The target is a TetR/AcrR family transcriptional regulator from the Terrabacteria group.

Target sequence: MKKNPPITELTKQNLNDAFWELYCTKRIEKITIKEITMKAGYNRSTFYEYFSDVYDVLEQIEDQLISKLQELPLKQLSPQTDSFPLEALVKIFSKHGHVLGILLGDQGDPAFQGKIKASMRPMIKEVLLAQGAIDDFELEYTLEYALSAMIGVLSYWFGQDEKSPSIEELVKLLTELSERGIIKKLKGEE

Starting minibinder sequence: DDDDDSSSSILLRKAFAMVLVLFANLAALADDDDPESKEEIEFIIASLYSYLDKIDDDDDDDD

The two are predicted to dock like this:
């Protein structure tokens, strides 16, 4: 009996899109089901077919993203470059960073950060073990350090009213810190 | 003394590179199922693996 015909998937997507447009401009505490349904063109009973409340809309968006992340094919098949993909990273963040910036930024959901870490950690660990890393406390704490530091830096950067430094400058800094360490960087040695 | 730096540095450099690439891919995934996003994701993943290999090669010559 429970099926997702094309009409019901379109309805849920329209409700998601209406929520997202509101979420881009105001805090979730200020968003009402009435606003979502009026913007999407549905009534309240239709909303409750898919969601329990406004926070459930956000949670389902987050969970869909985590599912897509977990489906990424991490196997390399044909290498295309011989250096760190800085230019590609900068292009992706510049072109696509808006949605993630809202989810991680000032009005974002702190629980999402935990979901990201829980998902990424086993993905990264599997690759490092395959490359010969030893499954010991150093690996565990290095993973936690890298994940926590990256989330913290990205959340901080996305939370700025004006994006300063530029994403290019930020990625260059993060790359240098991972290669040379904070102490060597602050001393000004190359 | 410098060997101490290179061993821990390799693991941390690899972890940071992977986290950064995964966050870039997350950003692309969040911006919908655009066919351009798929190509961008595949390119950065392939580039990551080449870079991980270079990290190993570069640090082995540190002596």
């Amino acid at each position: 009996m429970k099926k997702n015909p094309p009409i019901t998937e379109l309805t849920k997507q329209n409700l998601n899109d209406a929520f997202w447009e509101l979420y881009c401009t105001k805090r979730i505490e200020k968003i009402t089901i009435k606003e979502i349904t009026m913007k999407a063109g549905y009534n309240r009973s239709t909303f409750y077919e898919y969601f329990s409340d406004v926070y459930d809309v956000l949670e389902q968006i987050e969970d869909q993203l985590i599912s897509k992340l977990q489906e990424l094919p991490l196997k390399q098949l044909s290498p295309q470059t011989d250096s760190f993909p800085l230019e590609a990273l900068v292009k992706i963040f510049s072109k696509h960073g808006h949605v993630l910036g809202i989810l991680l930024g000032d009005q974002g959901d702190p629980a999402f950060q935990g979901k990201i870490k829980a998902s990424m950690r086993p993905m990264i660990k599997e690759v490092l073990l395959a490359q010969g890393a030893i499954d010991d406390f150093e690996l565990e704490y290095t993973l936690e350090y890298a994940l926590s530091a990256m989330i913290g830096v990205l959340s901080y950067w996305f939370g700025q009213d004006e994006k300063s430094p530029s994403i290019e400058e930020l990625v260059k800094l993060l790359t240098e810190l991972s290669e040379r360490g904070i102490i060597k960087k602050l001393k000004g040695e190359e | 003394d410098d060997d101490d730096d290179s061993s821990s540095s390799i693991l941390l450099r690899k972890a940071f590179a992977m986290v950064l690439v995964l966050f870039a891919n997350l950003a692309a995934l969040a911006d919908d199922d655009d066919p351009e996003s798929k190509e961008e994701i595949e390119f950065i993943i392939a580039s990551l693996y080449s870079y991980l290999d270079k990290i190993d090669d570069d640090d082995d010559d540190d002596d």

All structures and binding effects described here are predicted by computation, and none has been measured.

## Step 1: L29F+I45K

How do the binder mutations L29F+I45K compare with the reference, the best design so far, which for now is the starting one?

Prediction: The mutant is a poorer predicted binder and is set aside. In the binder's first helix, F29 meets the same target residues as the leucine: K68, L69 and L72. In its second helix, K45 leaves the target's L74 for L72 and L77. A charge among leucines may be costly, though either mutation could be responsible.

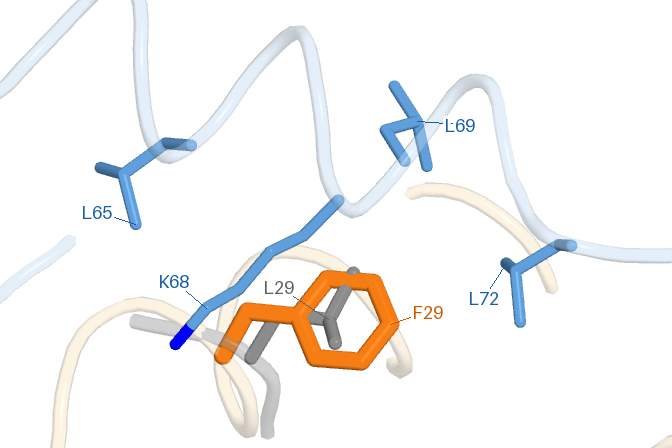
L29F near the target's L65, K68, L69 and L72, with the old side chain gray, the new one orange and target residues blue. Here and below, any dashes link polar atoms that lie close in one sampled model; only those that persist from model to model count as bonds in the text.

## Step 2: A27N+D31Q+E36Y+Y49S

What follows from A27N+D31Q+E36Y+Y49S, spread over both helices and the connecting loop?

Prediction: The modelled interface deteriorates sharply. A27 sits against the target's F93, H96 and L100, whereas asparagine keeps only L100 and hydrogen-bonds to the I92 backbone. Q31 stays with the target's H96, Y36 gives up the salt bridge to K95, and S49 loses the tyrosine's hold on L74, K75, Q76 and V127. The new hydrogen bonds apparently cannot repay these losses.

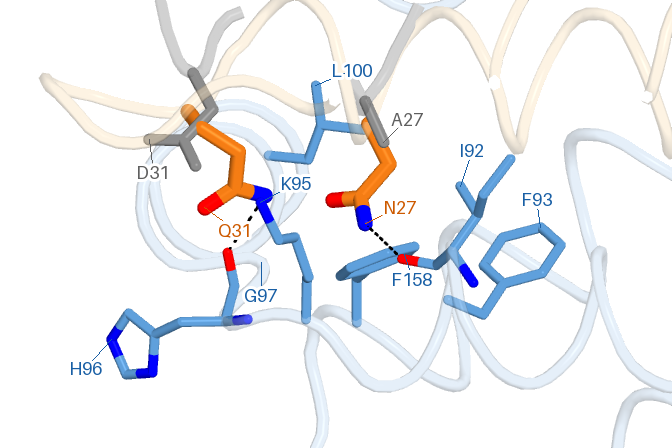
A27N and D31Q beside the target's I92, F93, K95, H96 and L100.

## Step 3: L11S+L12D+A28Q+A30I

What happens when L11S+L12D+A28Q+A30I changes both ends of the first helix?

Prediction: The design comes out behind in the prediction. S11 lets go of the target's E138, L139 and T142, while D12 loses Y145 and only grazes T142. At the other end, Q28 additionally reaches the target's I92 and I30 reaches L103. Replacing the leucines with short polar residues plausibly costs more than this extra reach provides.

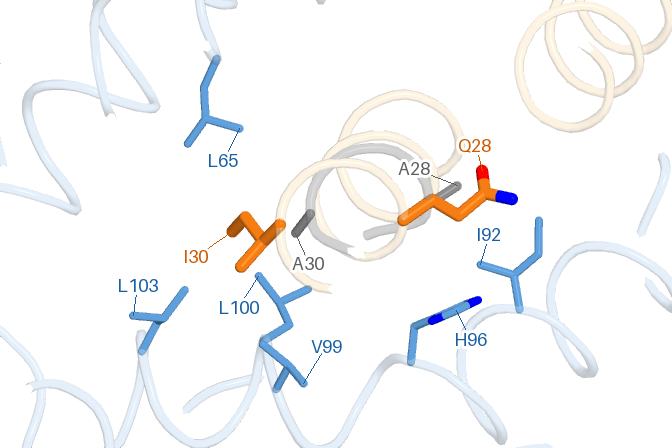
A30I and A28Q with the target's L65, I92, H96, V99 and L103.

## Step 4: R13F+Y49W

How does the binder respond to the aromatic substitutions R13F+Y49W?

Prediction: The modelled interface is about as good as before, and the reference stays. F13 remains near the target's E179 and adds F84 and S178. W49 merely brushes the target's L74, losing the tyrosine's backbone hydrogen bond and its other contacts. Either the changes offset each other or Y49 contributes less than its contacts suggest.

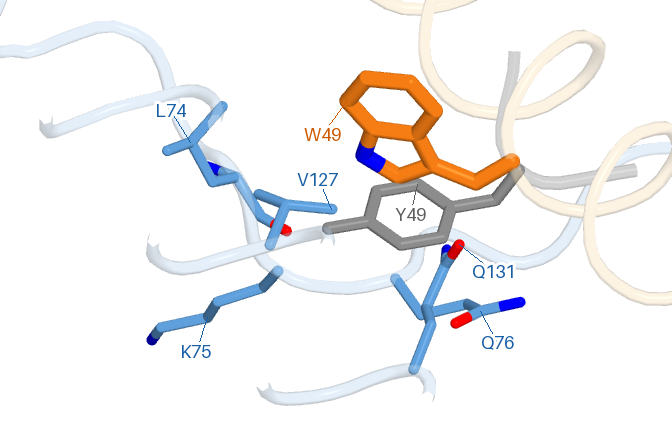
Y49W near the target's L74, K75, Q76, V127 and Q131.

## Step 5: I44L+A46S

What do I44L+A46S do in the second helix?

Prediction: The design comes out level in the prediction and is not kept. L44 covers the same nonpolar target patch as isoleucine, formed by P85, A88, L89 and I92, so either shape seems to fit. S46 adds a hydrogen bond to the target's S78 backbone without a clear benefit.

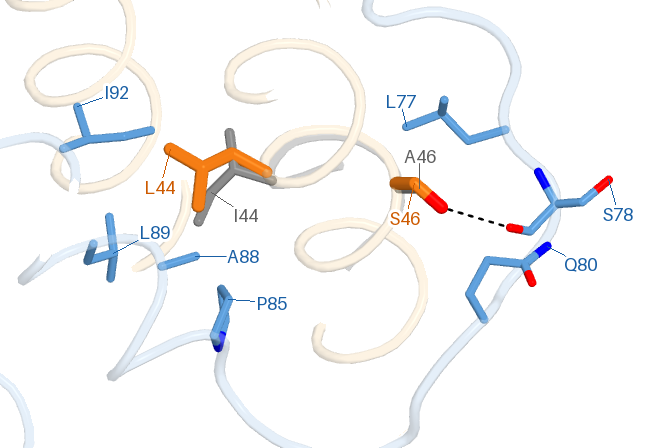
I44L and A46S beside the target's S78, P85, A88, L89 and I92.

## Step 6: L12S+A24Y+I45L+A46L

Where do L12S+A24Y+I45L+A46L leave the design?

Prediction: It is a much poorer predicted binder. A24 nestles against the target's I92 and F93, but tyrosine contacts L89 instead, perhaps because its ring cannot fit the original space. S12 loses the target's Y145, L45 loosens its contact with L74, and L46 picks up L77. Any of these could contribute to the drop.

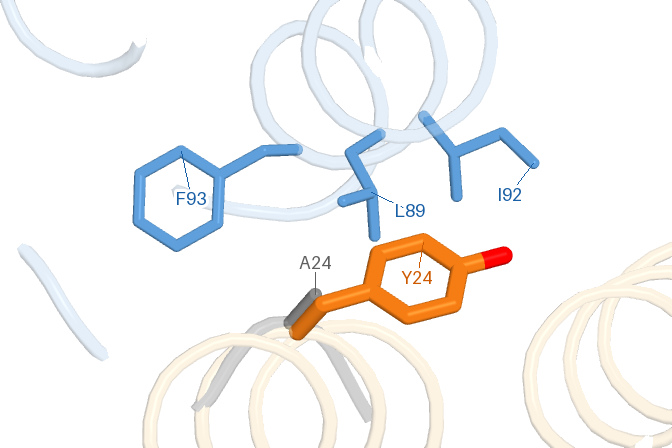
A24Y with the target's L89, I92 and F93.

## Step 7: L20V+L22A

What comes of shortening two central leucines with L20V+L22A?

Prediction: The modelled interface holds roughly steady, so the reference remains. V20 retains the target's L89 and M150 but releases F84 and F93, while A22 keeps M120 and loses L74 and I124. The binder's A17 and F23 pick up those target phenylalanines, which may compensate.

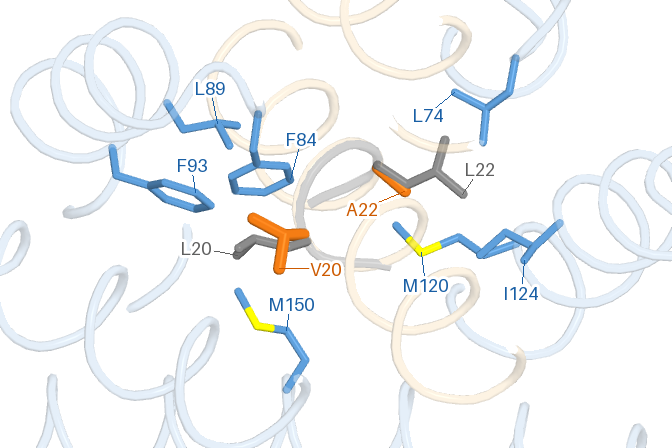
L20V and L22A among the target's L74, F84, L89, F93, M120, I124 and M150.

## Step 8: L11M+F16D+A27Q+L52V

How does a binder carrying L11M+F16D+A27Q+L52V fare?

Prediction: It comes out behind in the prediction. D16 hydrogen-bonds to the target's S178 but abandons Y145, A146 and A149, and a charge probably suits this largely nonpolar surface poorly. Q27 hydrogen-bonds to the target backbone at I92, F93 and H96; as in step 2, the binder's F23 loses the target's I116 and M150. M11 also drops the target's E138, and V52 withdraws from Q131.

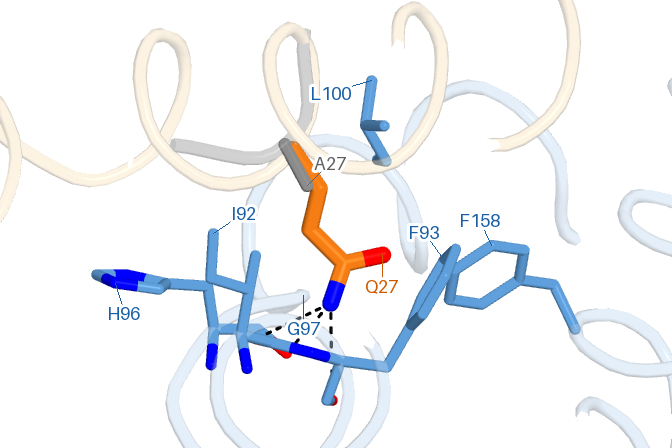
A27Q beside the target's I92, F93, H96, G97 and L100.

## Step 9: L11F+A17R+V21A+F23Y

What is the effect of L11F+A17R+V21A+F23Y along the first helix?

Prediction: The modelled interface deteriorates. Y23 shifts from the target's I116, M120 and M150 toward F93, L100 and F158, bringing a hydroxyl into hydrophobic surroundings. F11 leaves the target's E138, L139 and T142 for L128 and Q131 to A133. These shifts may outweigh the new salt bridge from R17 to the target's E179, while A21, like the valine, hardly reaches the target.

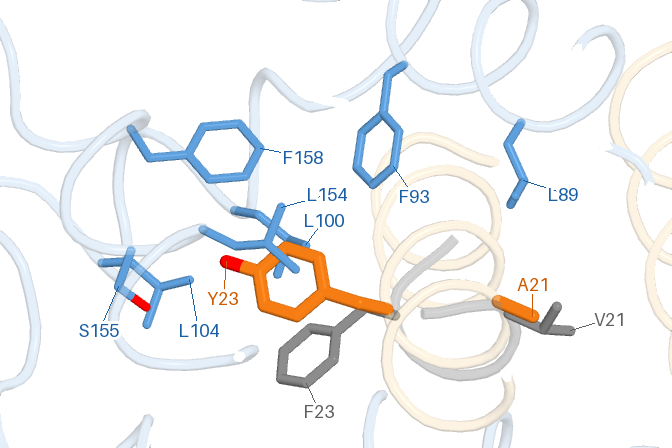
F23Y and V21A with the target's L89, F93, L100, L104, L154 and F158.

## Step 10: D5F+F16L

What if one phenylalanine is added and another replaced, as in D5F+F16L?

Prediction: The mutant is a comparable predicted binder and is not adopted. F5 forfeits the salt bridge to the target's K184, and L16 keeps only A146 of the broad target surface under F16. Read alongside step 8, this suggests that nonpolar character matters more than a ring at position 16.

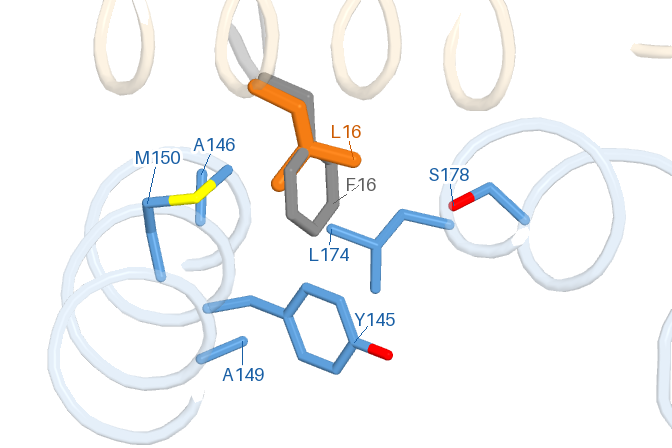
F16L near the target's Y145, A146, A149, M150 and S178.

## Step 11: Y49L+D57R

How do Y49L+D57R affect the later part of the second helix?

Prediction: The design comes out ahead in the prediction and becomes the reference. Where D57 has no lasting contact, arginine forms a salt bridge with the target's D82. L49 stays against the target's L74 and K75, though it loses Q76, V127 and the backbone hydrogen bond. The charge pair is a plausible source of the gain, but neither mutation is tested alone.

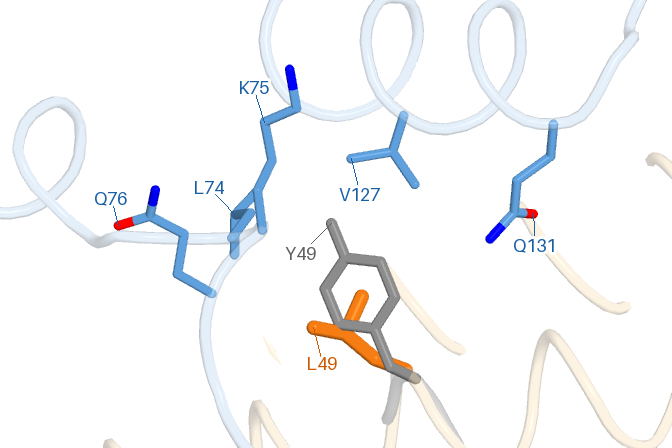
Y49L beside the target's L74, K75, Q76, V127 and Q131.

## Step 12: L11F+L12F+D33F+A46P

With Y49L+D57R in place, what do L11F+L12F+D33F+A46P bring?

Prediction: The result is a poorer predicted binder. F11 again deserts the leucine's site for the target's Q131 to A133, while F12 keeps T142 and Y145 and adds S178. F33, in the binder's loop, finds no stable partner. P46 loses the target's L77 and, lacking a backbone NH, may also strain the binder's helix.

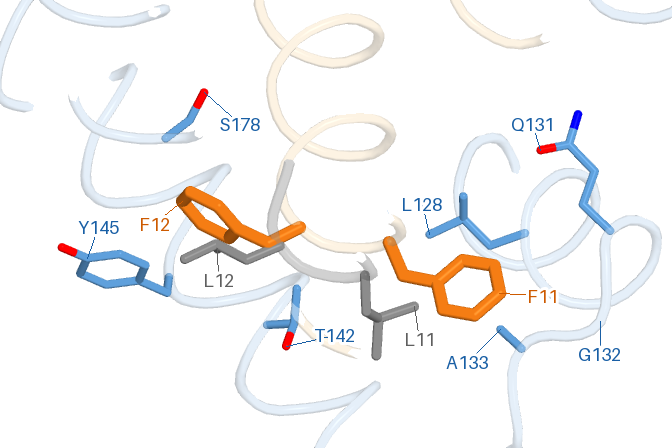
L11F and L12F with the target's Q131, G132, A133, T142, Y145 and S178.

## Step 13: R13Y+L20V

What happens when L20V is paired with R13Y?

Prediction: The modelled interface deteriorates. Y13 hydrogen-bonds to the target's E179 and adds S178 and I182, whereas V20 gives up F84, F93 and L174. Valine is tolerated in step 7, so the cost may lie with the tyrosine or depend on the surrounding sequence; the contacts do not settle it.

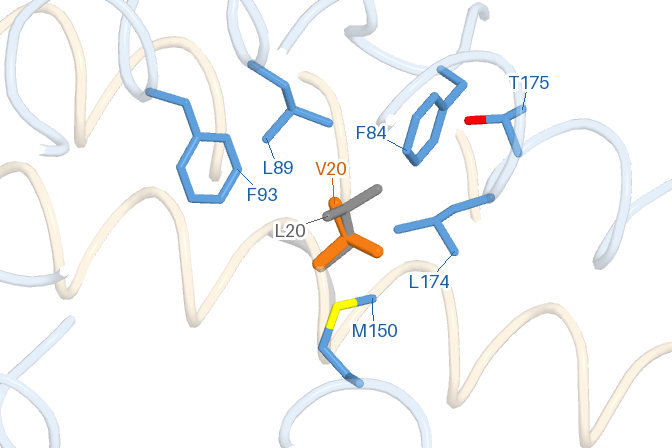
L20V among the target's F84, L89, F93, M150 and L174.

## Step 14: A24S+D56S

How do the two serines of A24S+D56S compare with the reference?

Prediction: The design finishes about even in the prediction and is not carried forward. S24 keeps the target's F93 and adds I92, while S56 is as marginal to Q131 as the aspartate. Position 24 seems to accept a hydroxyl on a small side chain.

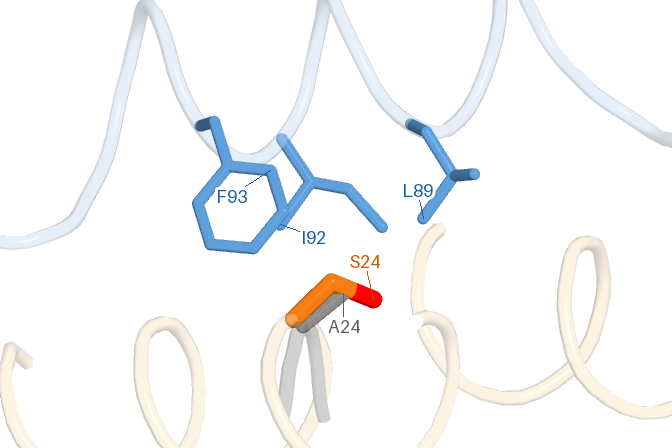
A24S next to the target's L89, I92 and F93.

## Step 15: S9E+A46D+L48V+D59A

What results from S9E+A46D+L48V+D59A, which redistributes negative charge?

Prediction: The modelled interface improves, making this the new reference. E9 forms a salt bridge with the target's K184, where serine has no steady partner. A46 rests only against the target's L77, but aspartate hydrogen-bonds to the L77 and S78 backbone, while its own backbone bonds to Q76. Backbone NH groups in a loop are natural partners for a carboxylate. V48 and A59 make little or no contact, so the acidic residues are the likelier contributors.

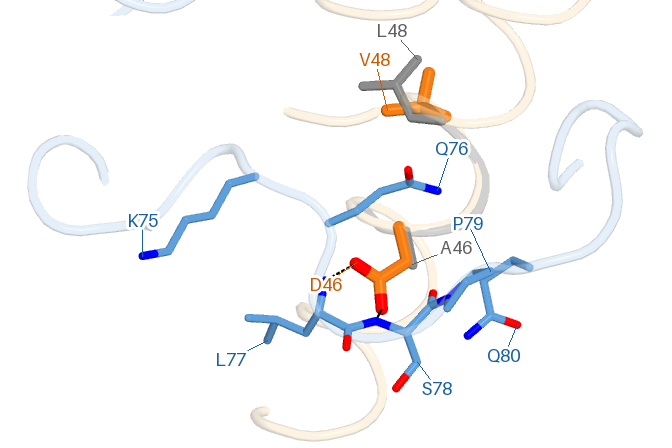
A46D and L48V by the target loop from K75 to Q80.

## Step 16: A15N+A24L

What happens when A15N+A24L enlarges two alanines on this reference?

Prediction: The mutant comes out behind in the prediction and is set aside. N15 gains a hydrogen bond to the target's T142 and contact with L143, while L24 adds L89 and V171 to F93. However, the binder's E9 loses its bridge to the target's K184, and L12 loses T142. The larger side chains may nudge the helix out of place.

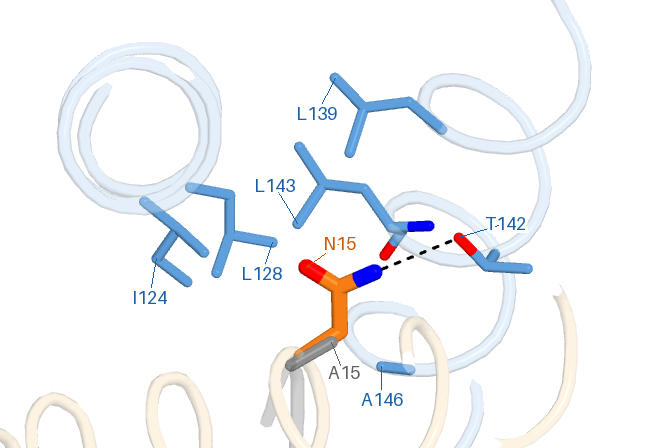
A15N near the target's L139, T142, L143 and A146.

## The final design

The best design is that of step 15, which carries S9E+A46D+L48V+Y49L+D57R+D59A. It is a better predicted binder than the start, with a confidently modelled interface.

Final sequence: DDDDDSSSEILLRKAFAMVLVLFANLAALADDDDPESKEEIEFIIDSVLSYLDKIDRDADDDD

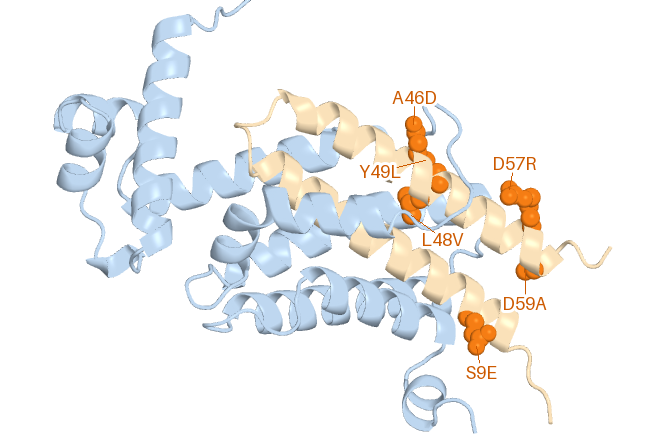
The whole final complex, with the target pale blue, the binder pale orange and side chains that differ from the start as orange spheres.

## What this target wants

The predictions favor a hydrophobic first helix, although these lessons are all inferred from combined mutations. The binder's V19, L20, F23 and L26 cover a target surface that includes F93, I116, M120, I124 and M150, with I44 and I45 contributing from the second helix. Leucines at binder positions 11 and 12 are worth keeping, as every design replacing either falls behind. Position 16 appears to need a nonpolar side chain, position 24 a small one, and position 27 is best left as alanine.

Around this core, the predictions favor complementary polar groups: binder E9 opposite target K184, R57 opposite D82, D46 against the loop backbone, and the retained E36 and E40 beside K95. They argue against charges at binder positions 16 and 45, bulk at 24, amides at 27, tyrosine at 23 and proline at 46. Extra contacts alone do not ensure better predicted binding, particularly when the core shifts to accommodate them.